Substitutions in a minibinder designed against a PadR family regulator

The target was a PadR family transcriptional regulator from Bacteroidota.

Target sequence: MDKEYISNWTSQLKKGVLPYIILKLLNNEAYYGYELIKEIKNVLNTGVTDGTLYPILNRMHKDGLLRFEWVEQGSGIPRKYYYLTDSGKDTLVSMSDVWSVLSRSIKQI

Starting binder sequence: MSEEEKEEKEELEEEAKEELKELGKLFKEFEEKGMDPKLLEEAEELLIEFVYDVAFFDELDAEELKQILKNLKKYIKFFRKKLKKKKEEQ

Co-folded model of the target and the binder:
């Protein structure tokens, strides 16, 4: 039962933090979806299901935090690249502030 | 959204669903034939990304749906060509 509680808690944490991780990754460079998924899995050191990630990406796009472009590469087949919008950059700054306050607050307990 | 735009999006969505089924069939054939594991991994994520693009059509306008459909067809053509080339090499 303790393992199930921690597993559920961790899953909810990862879902809540995923938009922040996505914004930080895209602030560094553009990614196409496959690369972004691989980087998120690397950062979290666990699997993030596609059933979790793509709904979050689509919601962030609807909210104006991301945009995408179809970019043709040397193979001639376009890939869907994700980019941070100006609104996404502003949101990242705000999320970073919230994260910093939360981290300090928890540590001070 | 006008009635004409609504009908256009519905037609685009239905066509995209059919093309998704075809792409999924091609990927299954890729897997069964033991195609390049790196290409297969990338192809599976591509298929999933297209599935979610279509599933979230309310978030996309008709022009975005047209672009998705166009690129679905390009990928289908690409993977059909790869499957045909492997059969000829065997």
């Amino acid at each position: 039962m303790d393992k199930e509680y921690i597993s559920n808690w961790t899953s909810q944490l990862k879902k809540g933090v995923l938009p922040y991780i996505i914004l930080k990754l895209l602030n560094n460079e553009a990614y196409y979806g496959y690369e972004l998924i691989k980087e998120i899995k690397n950062v979290l050191n666990t699997g993030v299901t596609d059933g979790t990630l793509y709904p979050i990406l689509n919601r962030m796009h609807k909210d104006g935090l991301l945009r995408f472009e179809w970019v043709e590469q040397g193979s001639g087949i376009p890939r869907k690249y994700y980019y941070l919008t100006d609104s996404g950059k502003d949101t990242l700054v705000s999320m970073s502030d919230v994260w910093s306050v939360l981290s300090r607050s928890i540590k001070q307990i | 959204m006008s009635e004409e735009e609504k009908e256009e999006k519905e037609e685009l969505e239905e066509e995209a669903k059919e093309e998704l089924k075809e792409l999924g069939k091609l990927f299954k054939e890729f897997e069964e034939k033991g195609m390049d594991p790196k290409l297969l991994e990338e192809a599976e994520e591509l298929l999933i990304e297209f599935v979610y693009d279509v599933a979230f059509f309310d978030e996309l306008d008709a022009e975005e749906l047209k672009q998705i459909l166009k690129n679905l067809k390009k990928y289908i053509k690409f993977f059909r060509k790869k499957l045909k080339k492997k059969k000829e090499e065997q």

All structures and effects on binding were computed, and none has been tested experimentally.

Variant 1 changed the binder's Glu42 to Asp, Glu45 to Arg and Asp53 to His. Both glutamates had packed against target Tyr34, with Glu45 near target Asp50, while Glu42 and Asp53 formed salt bridges to target Arg79 and Lys80, respectively. The variant was predicted to grip far less firmly than the starting design. No reliable complex emerged, possibly because both salt bridges were disturbed.

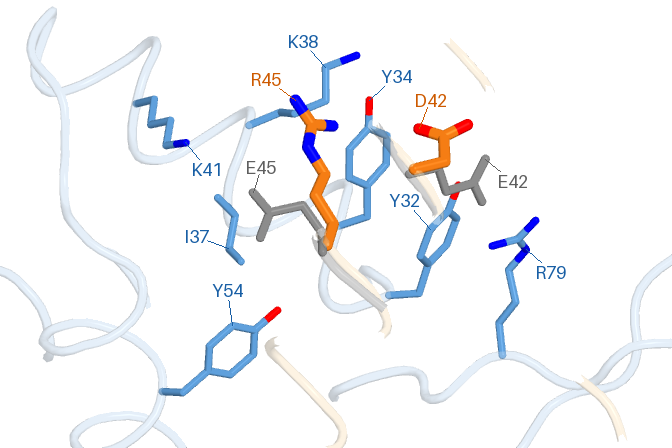
Glu45 to Arg and Glu42 to Asp laid onto the earlier pose near target Tyr34 and Arg79, with old side chains gray, new ones orange and target residues blue. Throughout, dashed lines are the polar contacts of just the one model drawn; a bond that most other predictions lack is treated as absent in the text.

Variant 2 changed Asn71, which lay against target Trp70 and Pro78, to Gln. For predicted binding, this was inconsequential. The longer amide reached the same residues, and the starting design was retained.

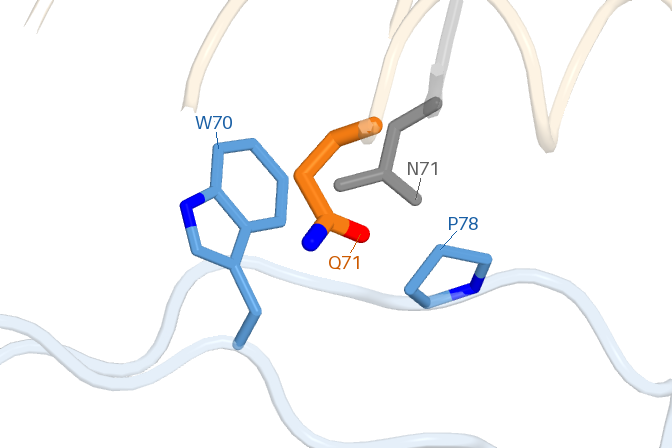
Asn71 to Gln beside target Trp70 and Pro78.

Variant 3 changed Glu45, beside target Tyr34 and Asp50, to Lys, and Phe50, against target Trp70, to Glu. The computed effect on binding was strongly negative. The binder found no dependable position. A charge probably suited the tryptophan ring poorly, although Lys45 may also have contributed.

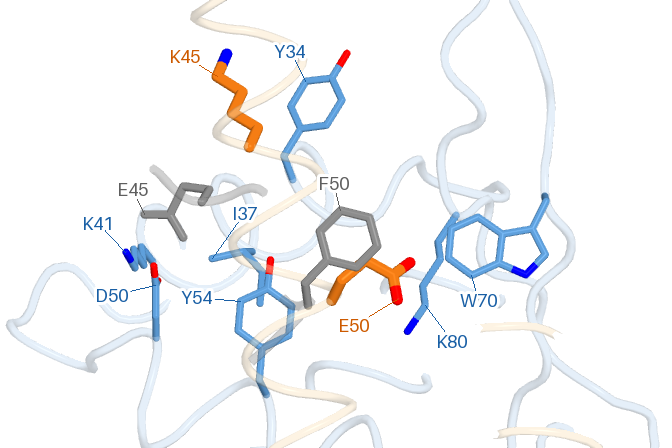
Glu45 to Lys and Phe50 to Glu near target Tyr34, Asp50 and Trp70.

Variant 4 changed Glu42 to Lys, Glu49 to Arg and Phe78 to Met. On the target, Glu42 had touched Tyr34 and Arg79, Glu49 had touched Tyr54, Lys80 and Tyr82, and Phe78 had touched Ile77. Modeling flagged a possible large loss of affinity. The binding mode was unresolved, and the new positive charges plausibly repelled target Arg79 and Lys80.

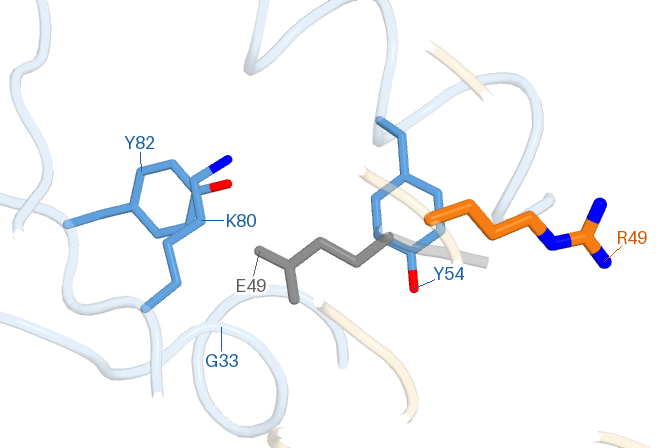
Glu49 to Arg near target Tyr54, Lys80 and Tyr82.

Variant 5 changed only Glu49, to Gln. The glutamate had packed against target Tyr54 and Lys80 and hydrogen-bonded to target Tyr82. The variant was expected to gain affinity and became the best design so far. Gln49 kept the packing but lost the hydrogen bond, while binder Glu45 gained one to target Tyr54. A neutral side chain of similar size may have let this acidic stretch of the second helix settle more favorably.

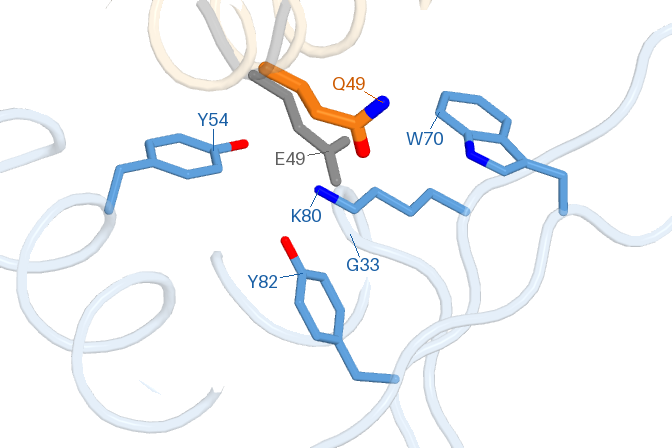
Glu49 to Gln among target Tyr54, Lys80 and Tyr82.

Variant 6 changed Glu42, the partner of target Arg79, to Val, and Phe56, which rested on target Pro55 and Asn58, to Trp. Predicted binding fell sharply relative to variant 5. No convincing complex formed; the missing salt bridge, the bulkier ring or both could have been responsible.

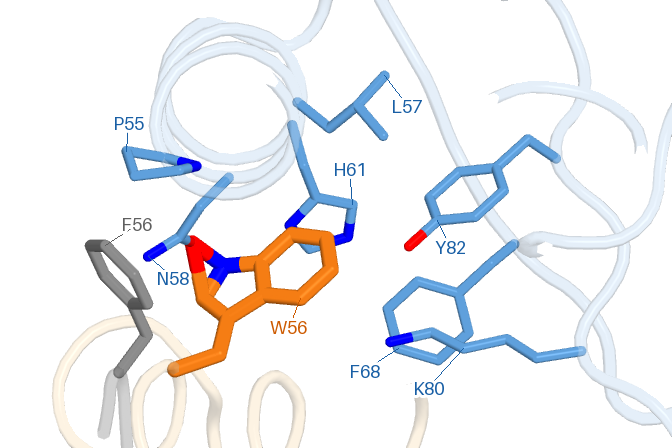
Phe56 to Trp near target Pro55 and Asn58.

Variant 7 changed Phe56 to Asp, replacing the ring that met target Pro55 and Asn58. This yielded a weaker predicted grip than variant 5. Asp56 only grazed target Asn58, and binder Asn71 lost contact with target Pro78. In this background, the aspartate apparently gave up packing without a compensating polar bond.

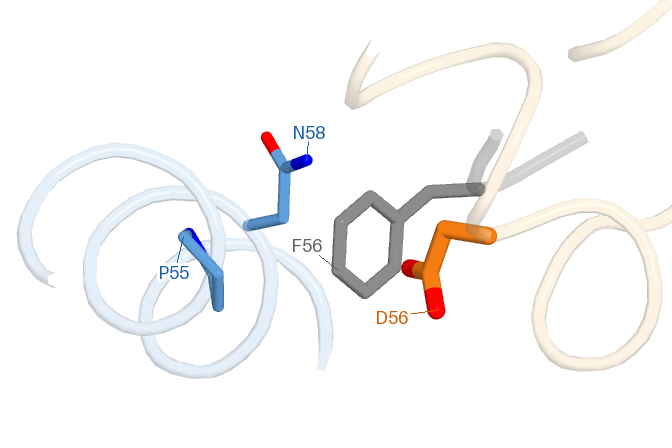
Phe56 to Asp beside target Pro55 and Asn58.

Variant 8 changed Ile48, against target Asp50 and Tyr54, to Met, and Tyr52, against target Tyr54 and Pro55, to Asn. The pair was harmful to modeled binding. Met48 touched only Tyr54, while Asn52 kept both partners with a much smaller side chain. Thinner coverage of this target helix was a likely cause.

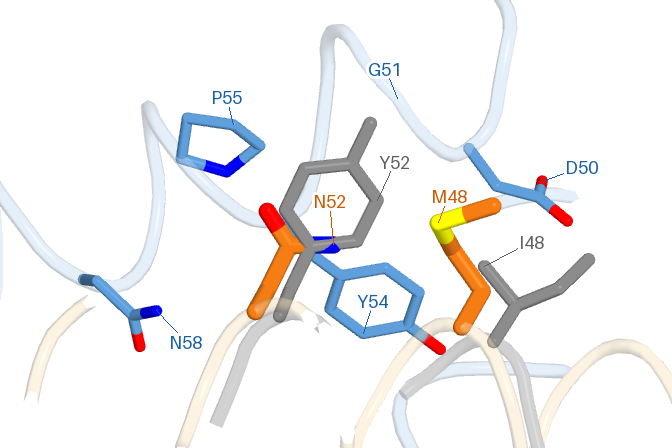
Tyr52 to Asn and Ile48 to Met near target Asp50, Tyr54 and Pro55.

Variant 9 changed Glu45 to Gln. The glutamate had packed against target Tyr34 and Ile37, hydrogen-bonded to target Tyr54 and lain close to the like charge of target Asp50. The predicted effect was positive, making this the best design so far. Gln45 left Ile37 but kept both tyrosines and added a hydrogen bond to Asp50. The amide probably turned a repulsion into an attraction, since it can donate hydrogen bonds to a carboxylate.

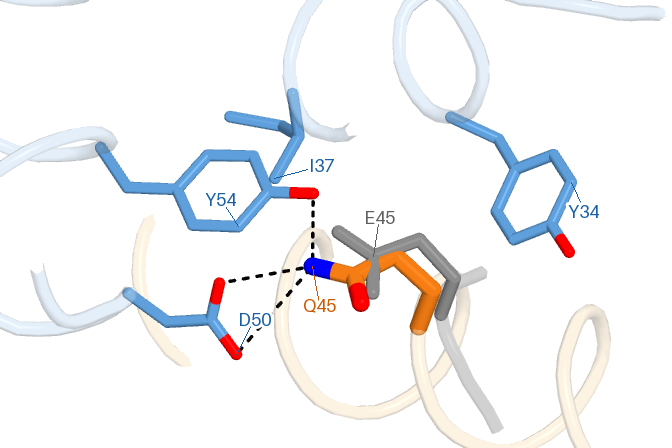
Glu45 to Gln among target Tyr34, Ile37, Asp50 and Tyr54.

Variant 10 changed Leu60 to Phe, Tyr75 to Ile and Phe78 to Tyr. Leu60, in a binder loop, had only brushed target His61. Both aromatic residues had packed against target Ile77, and Tyr75 had hydrogen-bonded to the backbone of target Pro78. The calculations pointed to an affinity gain, and all three substitutions were carried forward. On the target, Phe60 now met His61 and Phe68, Ile75 met Pro78, and Tyr78 met Gly76 and Ile77. Binder Glu64 also reached target Phe68. Broader packing may have outweighed the lost hydrogen bond, but no substitution could be credited alone.

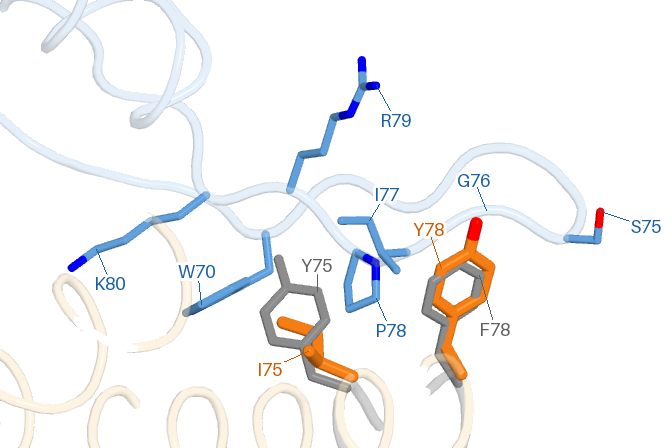
Tyr75 to Ile and Phe78 to Tyr beside target Gly76, Ile77 and Pro78.

Variant 11 changed Glu59, which formed a salt bridge with target Lys62, to Leu. It was expected to keep the affinity of variant 10 and was not adopted. Leu59 lay against target Asn58, Arg59 and Lys62, so packing seemingly made up for the ion pair.

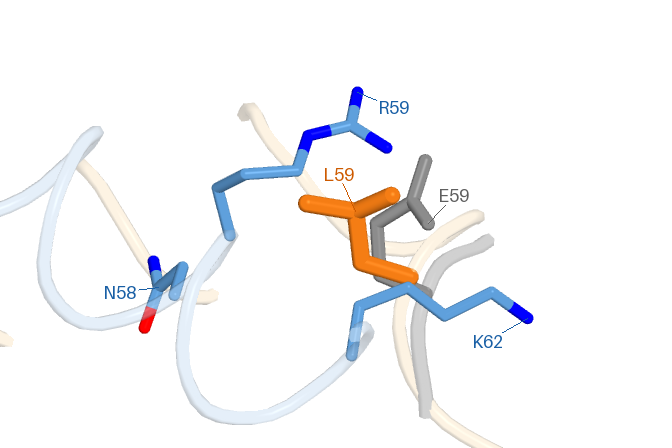
Glu59 to Leu near target Asn58, Arg59 and Lys62.

Variant 12 combined Phe56 to Asp with Glu59 to Leu, replacing the ring against target Pro55 and Asn58 and the salt bridge to target Lys62. Predicted binding rose, and this became the best design so far. Asp56 and binder Asp53 both hydrogen-bonded to target Asn58, while Leu59 and Phe60 packed against it. Neither substitution had helped alone. Removing the nearby Glu59 charge may have accommodated Asp56, although the substitutions adopted since variant 7 could also have mattered.

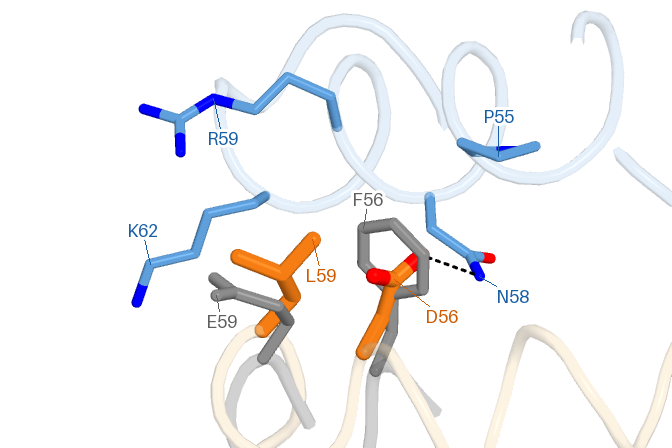
Glu59 to Leu and Phe56 to Asp around target Asn58 and Lys62.

Variant 13 changed Phe60 to His, Asn71 to Val and Lys74 to Arg. On the target, Phe60 had covered Asn58, His61 and Phe68, Asn71 had touched Trp70 and Pro78, and Lys74 had touched Pro78 and paired with Glu72. The modeled grip was far weaker than that of variant 12. His60 lost Phe68 and scarcely reached its other partners. Val71 and Arg74 both lost Pro78, although the salt bridge survived. Reduced packing at both patches probably contributed.

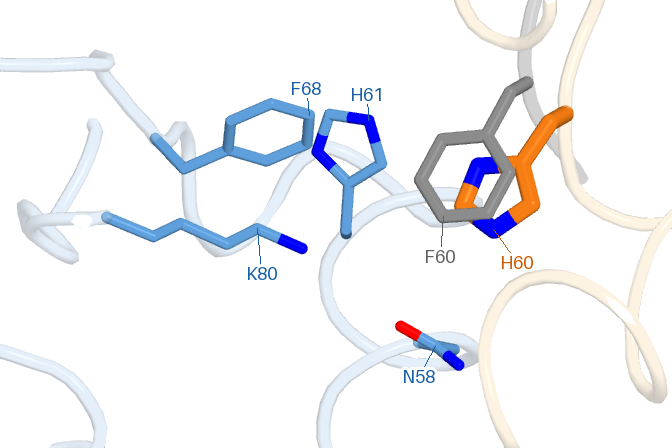
Phe60 to His near target Asn58, His61 and Phe68.

Variant 14 changed Phe60, against target Asn58, His61 and Phe68, to Ser, and Lys74, against target Glu72 and Pro78, to Asn. This was very harmful to predicted binding. No trustworthy placement was obtained, plausibly because the shorter side chains could supply neither the ring packing nor the salt bridge.

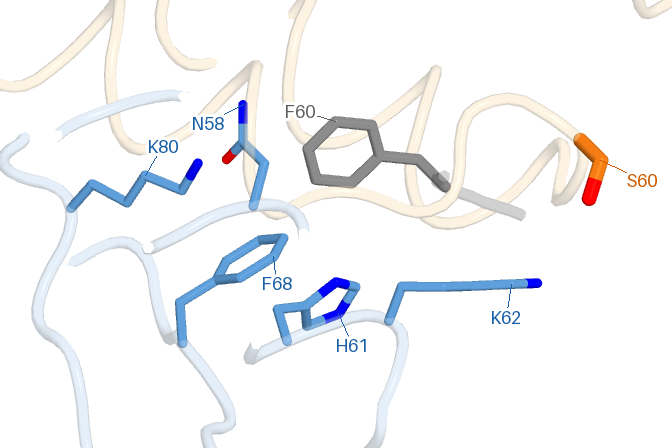
Phe60 to Ser laid onto the earlier pose near target Asn58, His61 and Phe68.

Variant 15 made the Asn71 to Gln substitution in variant 12, where the asparagine still touched target Trp70 and Pro78. The computed effect was neutral. Gln71 kept both partners. Binder Leu39 and Leu46 gained contacts and Lys74 lost one, changes that perhaps offset each other.

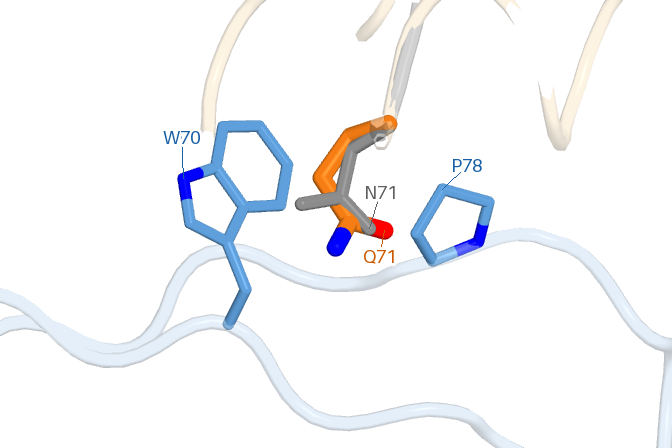
Asn71 to Gln against target Trp70 and Pro78.

Variant 16 changed Glu8 to Ala, Leu47 to Ile and Asn71 to Gln. Only Asn71 had made steady contacts, with target Trp70 and Pro78. Modeling suggested little change in affinity. Gln71 preserved those contacts and the other two positions still made none, which probably explained the tolerance.

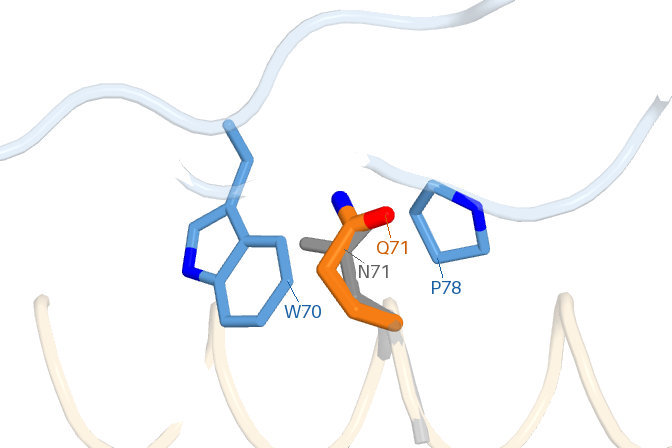
Asn71 to Gln next to target Trp70 and Pro78.

Variant 17 changed Glu41 to Tyr, Tyr52 to Trp and Tyr78 to Val. On the target, Glu41 had hydrogen-bonded to Tyr34, Tyr52 had covered Gly51, Tyr54 and Pro55, and Tyr78 had touched Ile77. The variant was expected to match variant 12, which was retained. Tyr41 packed against Tyr34 without the hydrogen bond, Trp52 kept the same partners, and Val78 met Gly76 and Ile77. Preserved packing seemed sufficient.

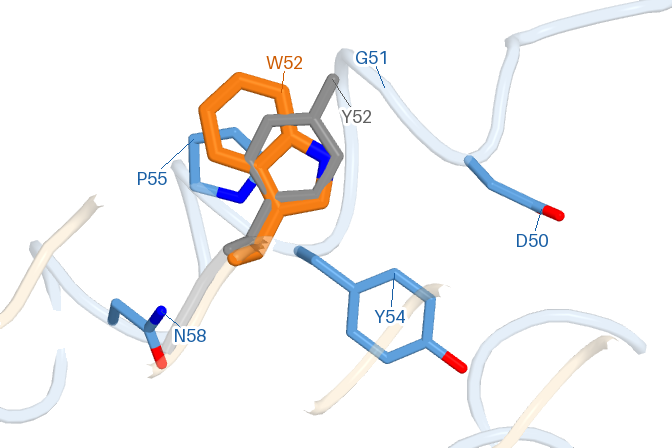
Tyr52 to Trp over target Gly51, Tyr54 and Pro55.

Variant 18 changed Lys85, which had no lasting target contact, to Glu. Predicted binding stayed level. Glu85 also made no such contact, so the charge reversal was probably too remote to matter.

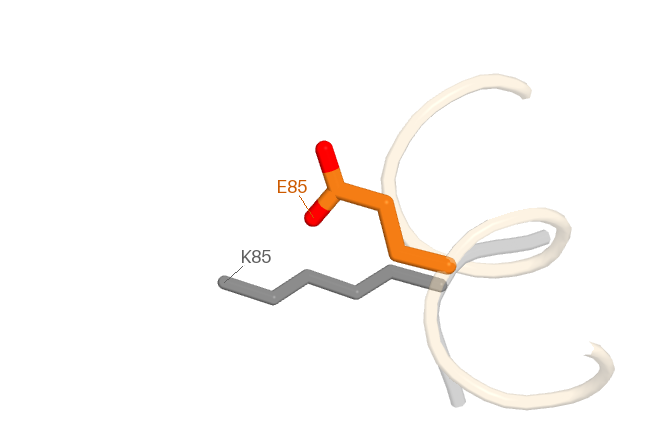
Lys85 to Glu, with no target residue close enough to be drawn.

Variant 19 changed Gln49 to His, Asp58 to Ser and Asn71 to His. On the target, Gln49 had touched Tyr54 and Lys80, Asp58 had grazed Lys62, and Asn71 had touched Trp70 and Pro78. The predicted grip was far weaker. No credible complex remained to show why, though rigid rings may have fitted poorly where amides had packed.

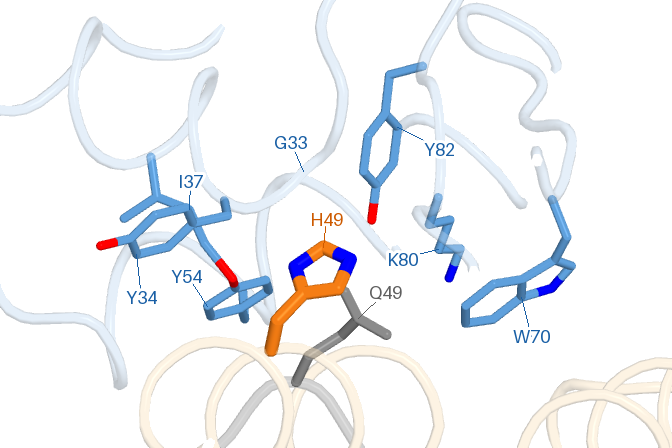
Gln49 to His near target Tyr54 and Lys80.

Variant 12 was the best design overall, with a confidently modeled interface and far better predicted binding than the starting design. It carried Glu45 to Gln, Glu49 to Gln, Phe56 to Asp, Glu59 to Leu, Leu60 to Phe, Tyr75 to Ile and Phe78 to Tyr.

Final binder sequence: MSEEEKEEKEELEEEAKEELKELGKLFKEFEEKGMDPKLLEEAEQLLIQFVYDVADFDLFDAEELKQILKNLKKIIKYFRKKLKKKKEEQ

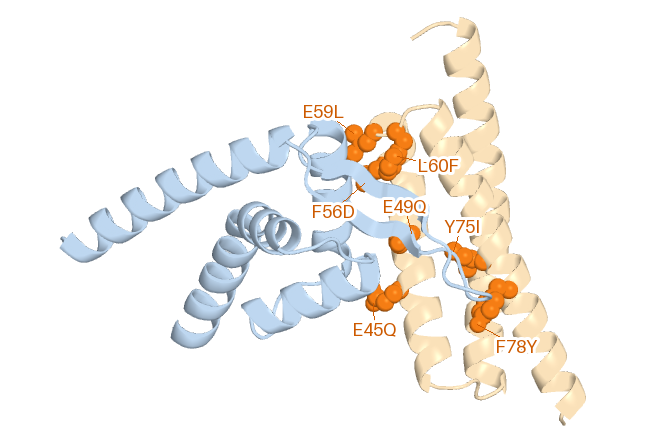
The final complex, with the target pale blue, the binder pale orange and substituted side chains as orange spheres.

The predictions favored neutral amides at binder positions 45 and 49, near target Asp50 and Tyr54, and Asp56 together with Leu59 around target Asn58. They also favored aromatic rings at position 50 against target Trp70, at 52 over target Tyr54 and Pro55, and at 60 against target His61 and Phe68, though these were only altered in combination. Asn or Gln suited position 71, and Ile75 with Tyr or Val at 78 covered the target loop around Ile77. The best design kept salt bridges from Glu42, Asp53 and Lys74 to target Arg79, Lys80 and Glu72, respectively. The predictions disfavored combinations that put positive charges at binder positions 42, 45 or 49, removed those salt bridges, or placed polar residues at 50, 52 or 60.